Minibinder designs against a DUF2132 domain-containing protein

The target is a DUF2132 domain-containing protein from Pseudomonadota, and the sequence used here may be just one domain of it.

Target sequence: MSAPQPKNPTHGVTLEQMLNQLVGHYGWPELGRRIQIRCFNHDPSVKSSLAFLRRTPWARQQVEDLFVALKTRPQTPAGSGVDSRPRLFAKKSS

Starting binder, 85 residues: SPSLEEILVYNAMDLLLEMMGIEEPSDKMVERIAEVLRRHPKMEEAVKRAEGLSPKDRQKVVEELAKDAMLEVVKAVKEVLAEEQ

Folding the sequences together gives this model.
């Protein structure tokens, strides 16, 4: 038996692991703008978010899609140069 | 992507379950609550009010829908619990 398509970065990654990485990258405020989930915008925590995601299939799918997008896009902070601070205009990138 | 109605349904359900202290609803309970909320007379109005609002501002619409549907949802929860007995 073979694994699903090799380019699926969710393989072997739990929902909790995906959420932790998304929070670390985007932060709760940006996650709340991208995914319309009450608990991302109101008293956010990994625990409460996992409870919501377990019962809400469309929300799980959005988290997985965002995680895949994060893992398959080249990261280009400051145009190939190293920059420890995001620019003021970072919000206009999707 | 979900419709605004689906966003309101699941976010109002989350609030109601929190208020009732139910952390691990069964799949049957989730489906029953979702149906009650989708069919609720105030849902159309809630969707219209939520249109054009940010997620932050939408929270008041969620809270009001949850209050409007609370008795019906509590009744549905009790019915599911009795069925699972």
């Amino acid at each position: 038996m073979s694994a699903p398509q090799p380019k699926n970065p969710t393989h072997g990654v739990t929902l909790e692991q995906m959420l932790n990485q998304l929070v670390g990258h985007y932060g709760w405020p940006e996650l709340g703008r991208r995914i319309q989930i009450r608990c991302f915008n109101h008293d956010p925590s990994v625990k409460s978010s996992l409870a919501f995601l377990r019962r809400t299939p469309w929300a799980r799918q959005q988290v997985e899609d965002l995680f895949v997008a994060l893992k398959t896009r080249p990261q280009t902070p400051a145009g190939s140069g190293v920059d420890s601070r995001p620019r003021l205009f970072a919000k206009k990138s999707s | 992507s979900p419709s605004l109605e689906e966003i309101l349904v699941y976010n109002a359900m989350d609030l109601l379950l929190e208020m009732m202290g139910i952390e691990e609803p069964s799949d049957k309970m989730v489906e029953r609550i979702a149906e009650v909320l989708r069919r609720h007379p105030k849902m159309e109005e809630a969707v219209k009010r939520a249109e054009g609002l940010s997620p932050k501002d939408r929270q008041k619409v969620v809270e009001e829908l949850a209050k409007d549907a609370m008795l019906e949802v509590v009744k549905a929860v009790k019915e599911v619990l009795a069925e699972e007995q």

The target's site includes the positively charged Arg38, Lys47 and Arg55 and the aromatic Phe52 and Trp58, all in helices, along with loop residues Gln36, Ile37, Asp43 and Thr56. The binder meets it mainly with helix 1, with further contacts from helices 2 and 4.

All structures and outcomes here come from computer prediction, and none is measured in an assay. Each design is built on and compared with the baseline, the best design up to that point. Substitutions are always in the binder.

1. What does E6R do? Binder Glu6, in helix 1, only grazes target Trp58. Predicted affinity decreases sharply. Arg6 packs against Trp58, so the contact gained does not explain the loss. One possibility is that reversing the charge is unfavorable near a site already rich in positive side chains.

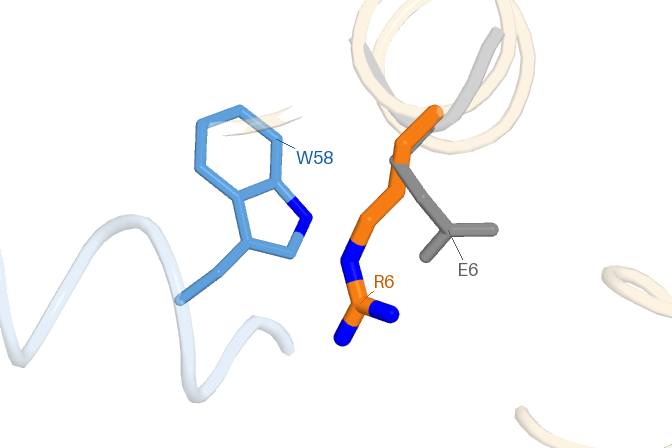
E6R beside target Trp58, with the old side chain in gray, the new one in orange and target residues in blue. The close-ups each come from a single predicted structure, whose polar contacts are dashed; the discussion ignores those that don't recur across predictions.

2. How does K56M+Q59F fare? In binder helix 4, Lys56 has no steady target contact and Gln59 just brushes target His42. The pair is predicted to strengthen binding greatly and becomes the baseline. Met56 lightly touches target Gly32 and Asn41, while Phe59 lies against Gln36, Ile37, Arg38, Asn41 and His42. Added nonpolar packing and the removal of a positive charge may both help, but neither substitution can be credited alone.

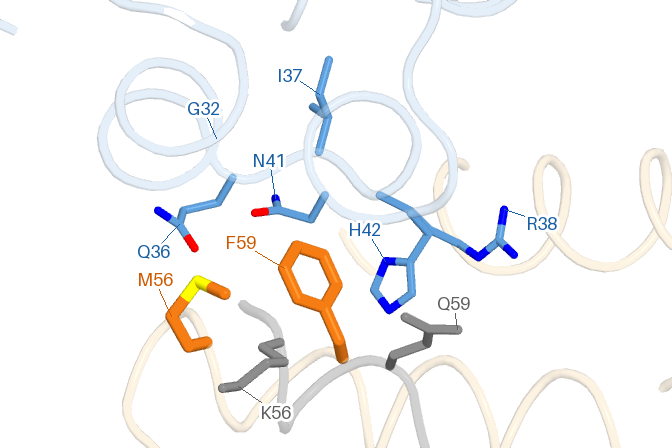
K56M+Q59F with target Gly32, Gln36, Ile37, Arg38, Asn41 and His42.

3. What happens with D14W? Binder Asp14, in helix 1, forms salt bridges with target Arg38 and Arg55 and packs against Phe52. The result is a large decrease in predicted affinity. Trp14 rests on target Ala51, Phe52 and Arg55, and the backbone of binder Pro25 gains a hydrogen bond to Arg55, but the salt bridges are gone. A bulky ring probably suits the space between these arginines less well than a small polar group.

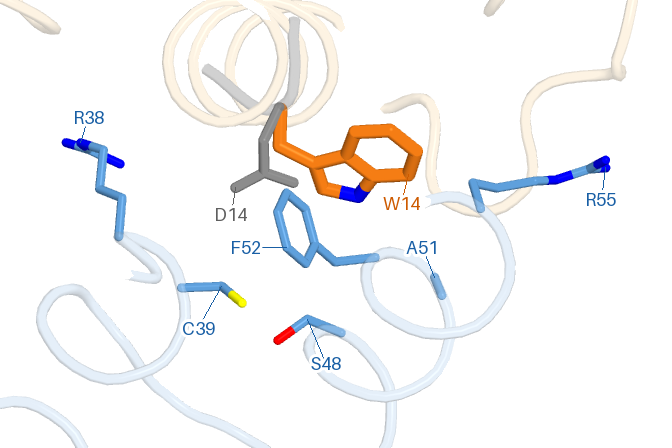
D14W among target Arg38, Ala51, Phe52 and Arg55.

4. What is the effect of L15A? Binder Leu15, in helix 1, packs against target Arg38. Predicted affinity increases, and Ala15 is carried forward. Alanine keeps that contact, and binder Glu63 gains a salt bridge to Arg38, although binder Glu18 now sits near the like-charged target Asp43. The benefit may be indirect, coming from a rearrangement around Arg38 that lets Glu63 reach it.

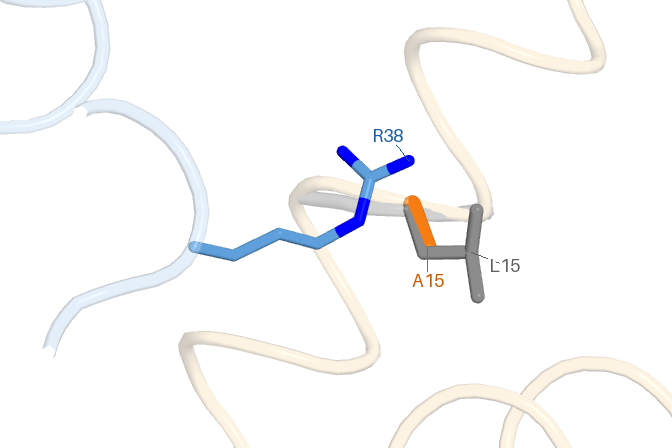
L15A next to target Arg38.

5. How does Y10I compare? Binder Tyr10, in helix 1, lies against target Phe52 and Thr56. This substitution is predicted to weaken binding greatly. Ile10 touches the same residues and Trp58 as well, so the contacts alone do not account for the loss. Its short, branched side chain may fit this surface less well than a longer one.

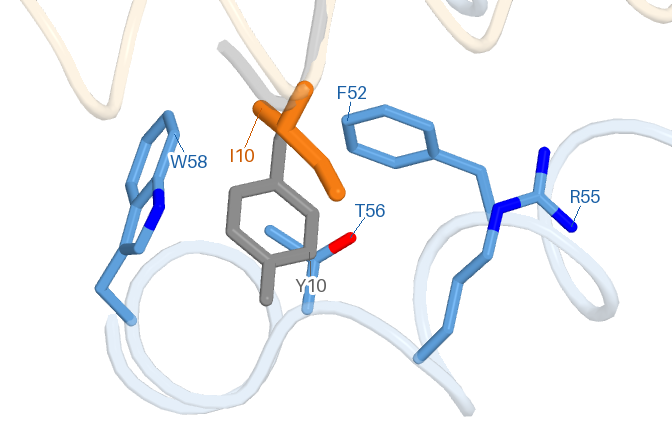
Y10I with target Phe52, Arg55, Thr56 and Trp58.

6. What follows from I7Y? Binder Ile7, in helix 1, packs against target Trp58. The design is predicted to strengthen binding, so Tyr7 joins the baseline. Tyrosine keeps the Trp58 contact and adds a hydrogen bond to the backbone of target Gln36. It likely helps by offering both a ring for the aromatic neighbor and a hydroxyl for the loop.

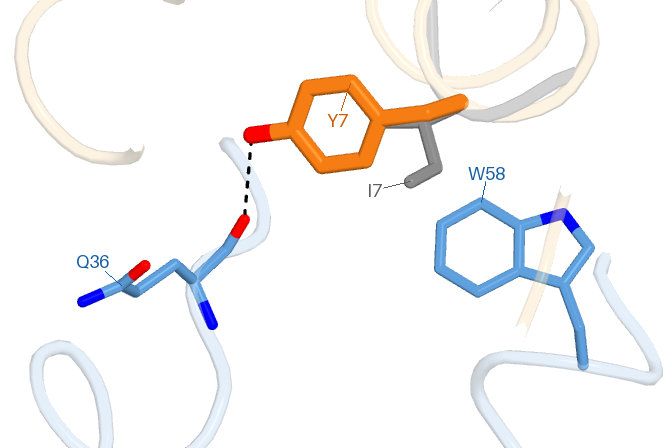
I7Y with target Gln36 and Trp58.

7. What does E6G+F59Y do? Binder Glu6 brushes target Trp58, and binder Phe59 covers target Gln36, Ile37, Arg38 and Asn41. Together the substitutions cause a steep decrease in predicted affinity. Gly6 still grazes Trp58, and Tyr59 hydrogen-bonds to Asn41 and the Ile37 backbone, but binder Tyr7 loses its packing on Trp58. Glycine may loosen helix 1 as well as removing a negative charge, or Tyr59 may shift the pose. The pair does not separate these explanations.

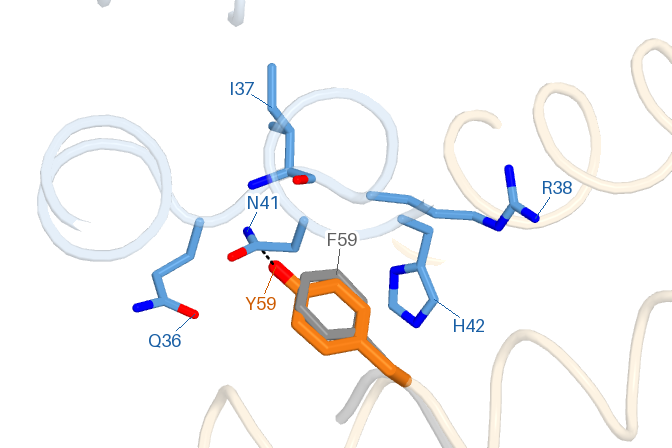
F59Y, from E6G+F59Y, with target Gln36, Ile37, Arg38, Asn41 and His42.

8. And E6F? Binder Glu6 again starts with only a glancing contact to target Trp58. Predicted affinity decreases. Phe6 engages Trp58 no more closely, so the ring adds little. Every design that replaces Glu6 loses ground, which suggests that its negative charge is useful even without a salt bridge to the target.

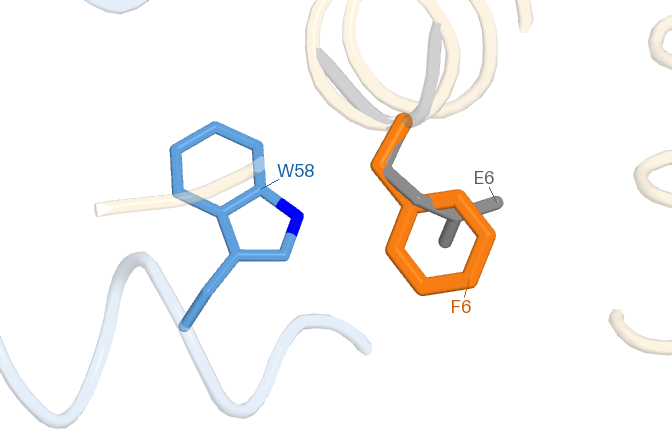
E6F beside target Trp58.

9. What comes of M13W? Binder Met13, in helix 1, makes marginal contact with target Arg55. The substitution is predicted to weaken binding. Trp13 packs against target Phe52 and Arg55. That arginine gains a hydrogen bond to the backbone of binder Pro25 and a salt bridge to binder Asp27, while losing its bridge to Asp14. The large ring seems to push Arg55 into a less favorable arrangement.

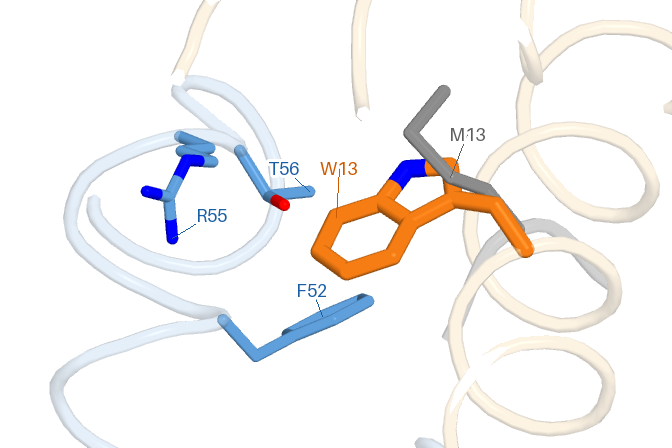
M13W with target Phe52, Arg55 and Thr56.

10. How does D14N fare? Binder Asp14 pairs with target Arg38 and Arg55 and touches Phe52. Predicted affinity stays about the same, and the baseline keeps aspartate. Asn14 gives up the salt bridges but hydrogen-bonds to Arg38 and packs against Arg38 and Phe52. Taken with D14W, this suggests that small size and polarity matter more here than the charge itself.

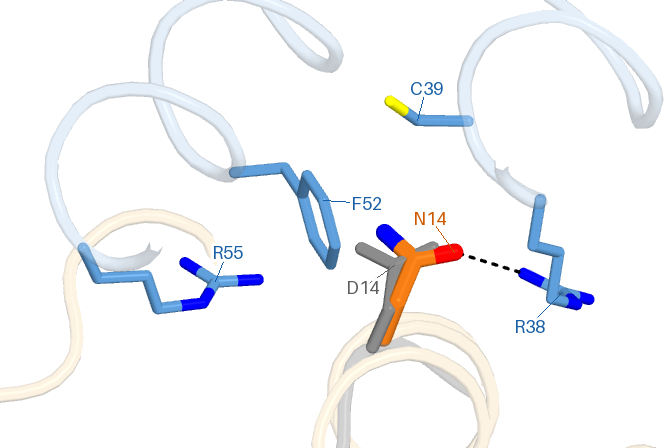
D14N with target Arg38, Cys39, Phe52 and Arg55.

11. What happens with L17R? Binder Leu17, in helix 1, rests against target Arg55. Predicted affinity decreases greatly. The complex cannot be modelled with confidence, so no new contacts can be described. Repulsion between the incoming arginine and target Arg55 is a plausible cause.

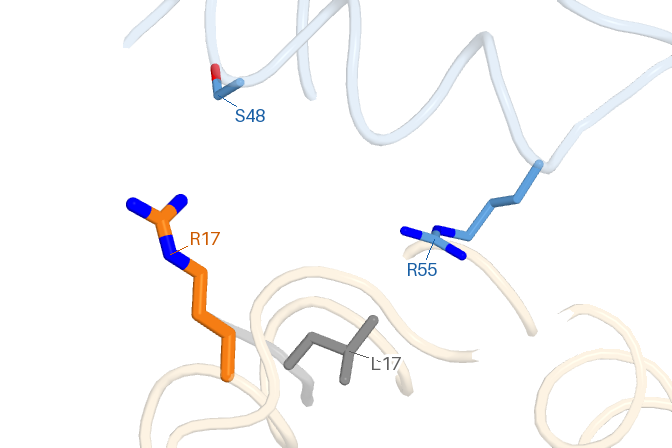
L17R with target Ser48 and Arg55.

12. What is the effect of Y10L+M56N? Binder Tyr10 packs against target Phe52 and Thr56, and in this baseline binder Met56 packs against target Gln36. The combination is predicted to weaken binding. Leu10 touches Phe52 and Trp58 but leaves Thr56, while Asn56 hardly reaches Gln36. Both side chains are shorter than those they replace, so poorer packing at either position could be responsible.

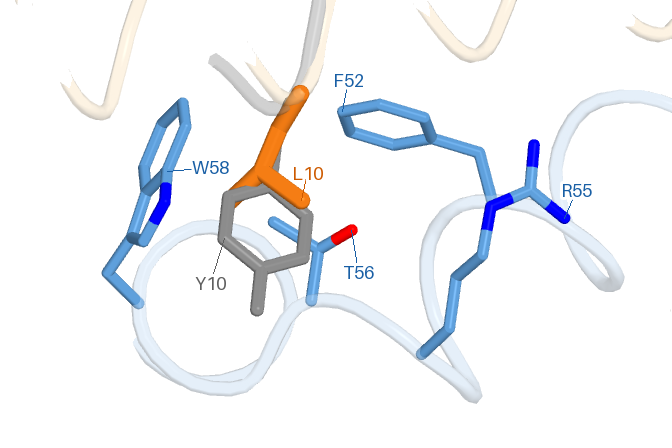
Y10L, from Y10L+M56N, with target Phe52, Arg55, Thr56 and Trp58.

13. What does F59A do? Binder Phe59 spreads over target Gln36, Ile37, Arg38 and Asn41. There is little change in predicted affinity, and Phe59 stays. Ala59 has no steady target contact, so the ring's broad packing appears dispensable in this baseline. The gain from K56M+Q59F may therefore owe much to position 56, although K56M is never tested alone.

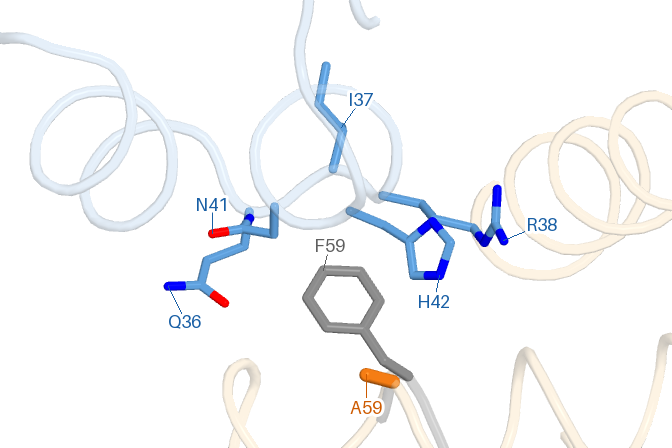
F59A with target Gln36, Ile37, Arg38, Asn41 and His42.

14. How does F59W compare? The starting point is again binder Phe59 on target Gln36, Ile37, Arg38 and Asn41. With tryptophan, predicted affinity decreases. Trp59 touches the same residues, so the contacts offer no clear explanation. Since alanine is tolerated, the position may have an upper size limit that tryptophan exceeds.

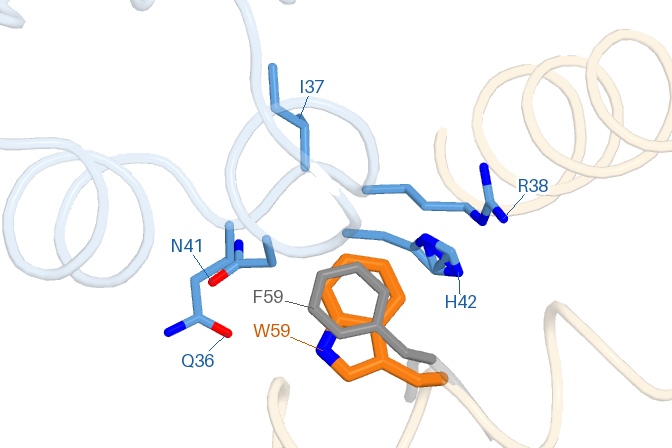
F59W with target Gln36, Ile37, Arg38, Asn41 and His42.

15. What follows from M56Y+F59D? Binder Met56 lies against target Gln36, and binder Phe59 against Gln36, Ile37, Arg38 and Asn41. This design is predicted to weaken binding. Tyr56 packs on target Arg33 and Gln36, Asp59 makes no lasting contact, and binder Tyr7 loses its packing on Trp58. Because F59A is neutral, losing the ring is unlikely to be the whole cause. An unpaired charge at 59 or extra bulk at 56 may be to blame.

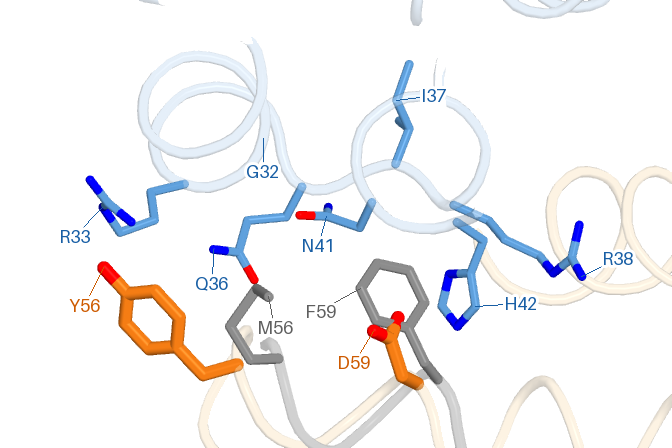
M56Y+F59D with target Arg33, Gln36, Ile37, Arg38 and Asn41.

16. What comes of Y10K+L17F? Binder Tyr10 contacts target Phe52 and Thr56, and binder Leu17 contacts target Arg55. Predicted affinity is essentially unchanged, and neither substitution is kept. Lys10 packs along Phe52, Thr56 and Trp58 and hydrogen-bonds to the Arg55 backbone. Phe17 stays against Arg55, and binder Met56 gains a backbone hydrogen bond with target Gln36. Lysine's long chain and polar tip may stand in for tyrosine, though a gain at one position could be masking a loss at the other.

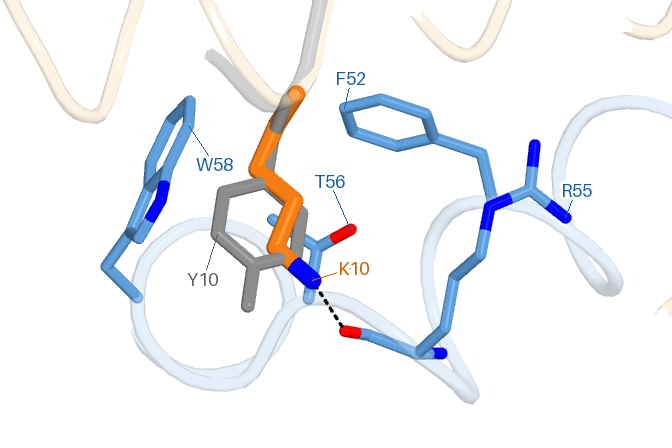
Y10K, from Y10K+L17F, with target Phe52, Arg55, Thr56 and Trp58.

17. What does A15Y do? Binder Ala15 sits against target Arg38. The substitution leaves predicted affinity about level, and alanine remains. Tyr15 also packs against Arg38, so the position can take a large side chain. Small size alone therefore seems not to explain the gain from L15A, which may instead reflect an awkward fit of leucine.

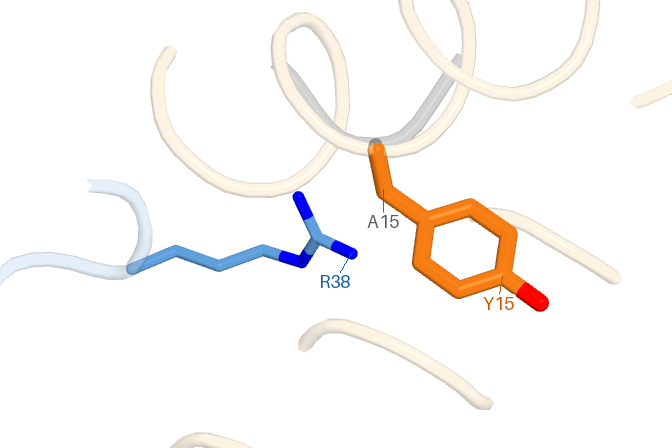
A15Y next to target Arg38.

18. How does L17K+F59E fare? Binder Leu17 packs against target Arg55, and binder Phe59 against target Gln36, Ile37, Arg38 and Asn41. The pair is predicted to weaken binding severely. No reliable placement of the binder emerges, leaving the new contacts unknown. The resemblance to L17R points to a positive charge beside Arg55, but Glu59 may contribute too.

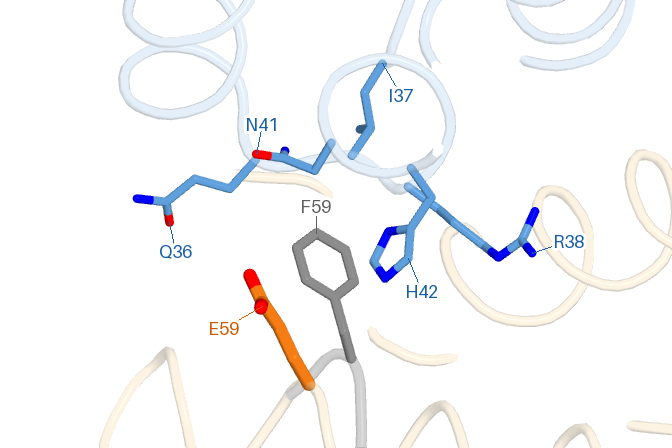
F59E, from L17K+F59E, overlaid on the baseline's pose with target Gln36, Ile37, Arg38, Asn41 and His42.

The best design overall is design 6, which carries I7Y+L15A+K56M+Q59F. Its predicted affinity is far higher than that of the starting binder, and its interface is modelled with confidence.

Final sequence: SPSLEEYLVYNAMDALLEMMGIEEPSDKMVERIAEVLRRHPKMEEAVKRAEGLSPMDRFKVVEELAKDAMLEVVKAVKEVLAEEQ

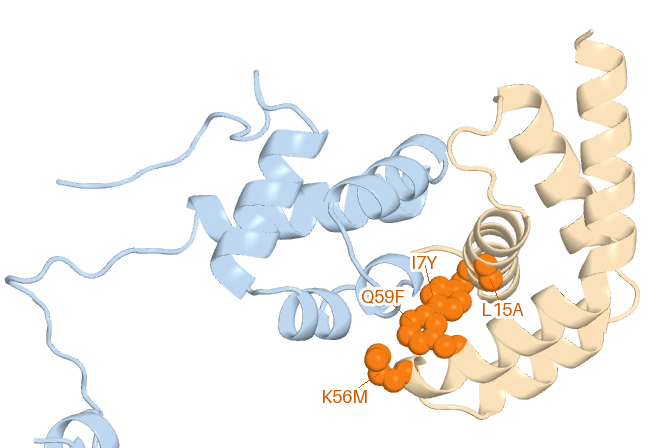
The final complex, with the target in pale blue, the binder in pale orange and the side chains that differ from the start as orange spheres.

For this target, the predictions favor a binder whose helix 1 covers the aromatic patch and sets polar groups among the arginines. Tyrosine at binder position 7 joins target Trp58 to the Gln36 backbone. Position 10 seems to need a long side chain over target Phe52 and Thr56, with tyrosine the best supported. Position 14 suits a small polar residue, aspartate or asparagine, and position 17 an uncharged, nonpolar one against target Arg55. Glutamate is preferred at 6, and alanine or tyrosine over leucine at 15.

On helix 4, the predictions favor methionine at 56, against target Gln36, with phenylalanine or alanine at 59. In the final model, binder Asn11 also hydrogen-bonds to the backbone of target Arg38, Glu18 and Glu63 pair with its side chain, and Glu23 pairs with target Lys47, though none of these positions is varied.

The predictions disfavor arginine or phenylalanine at 6, isoleucine at 10, a positive charge at 17, and tryptophan at 13, 14 or 59. Acidic residues at 59 are also suspect, but appear only alongside other substitutions. Added contacts do not reliably increase predicted affinity here, and the size, shape and charge of each side chain appear to count for more.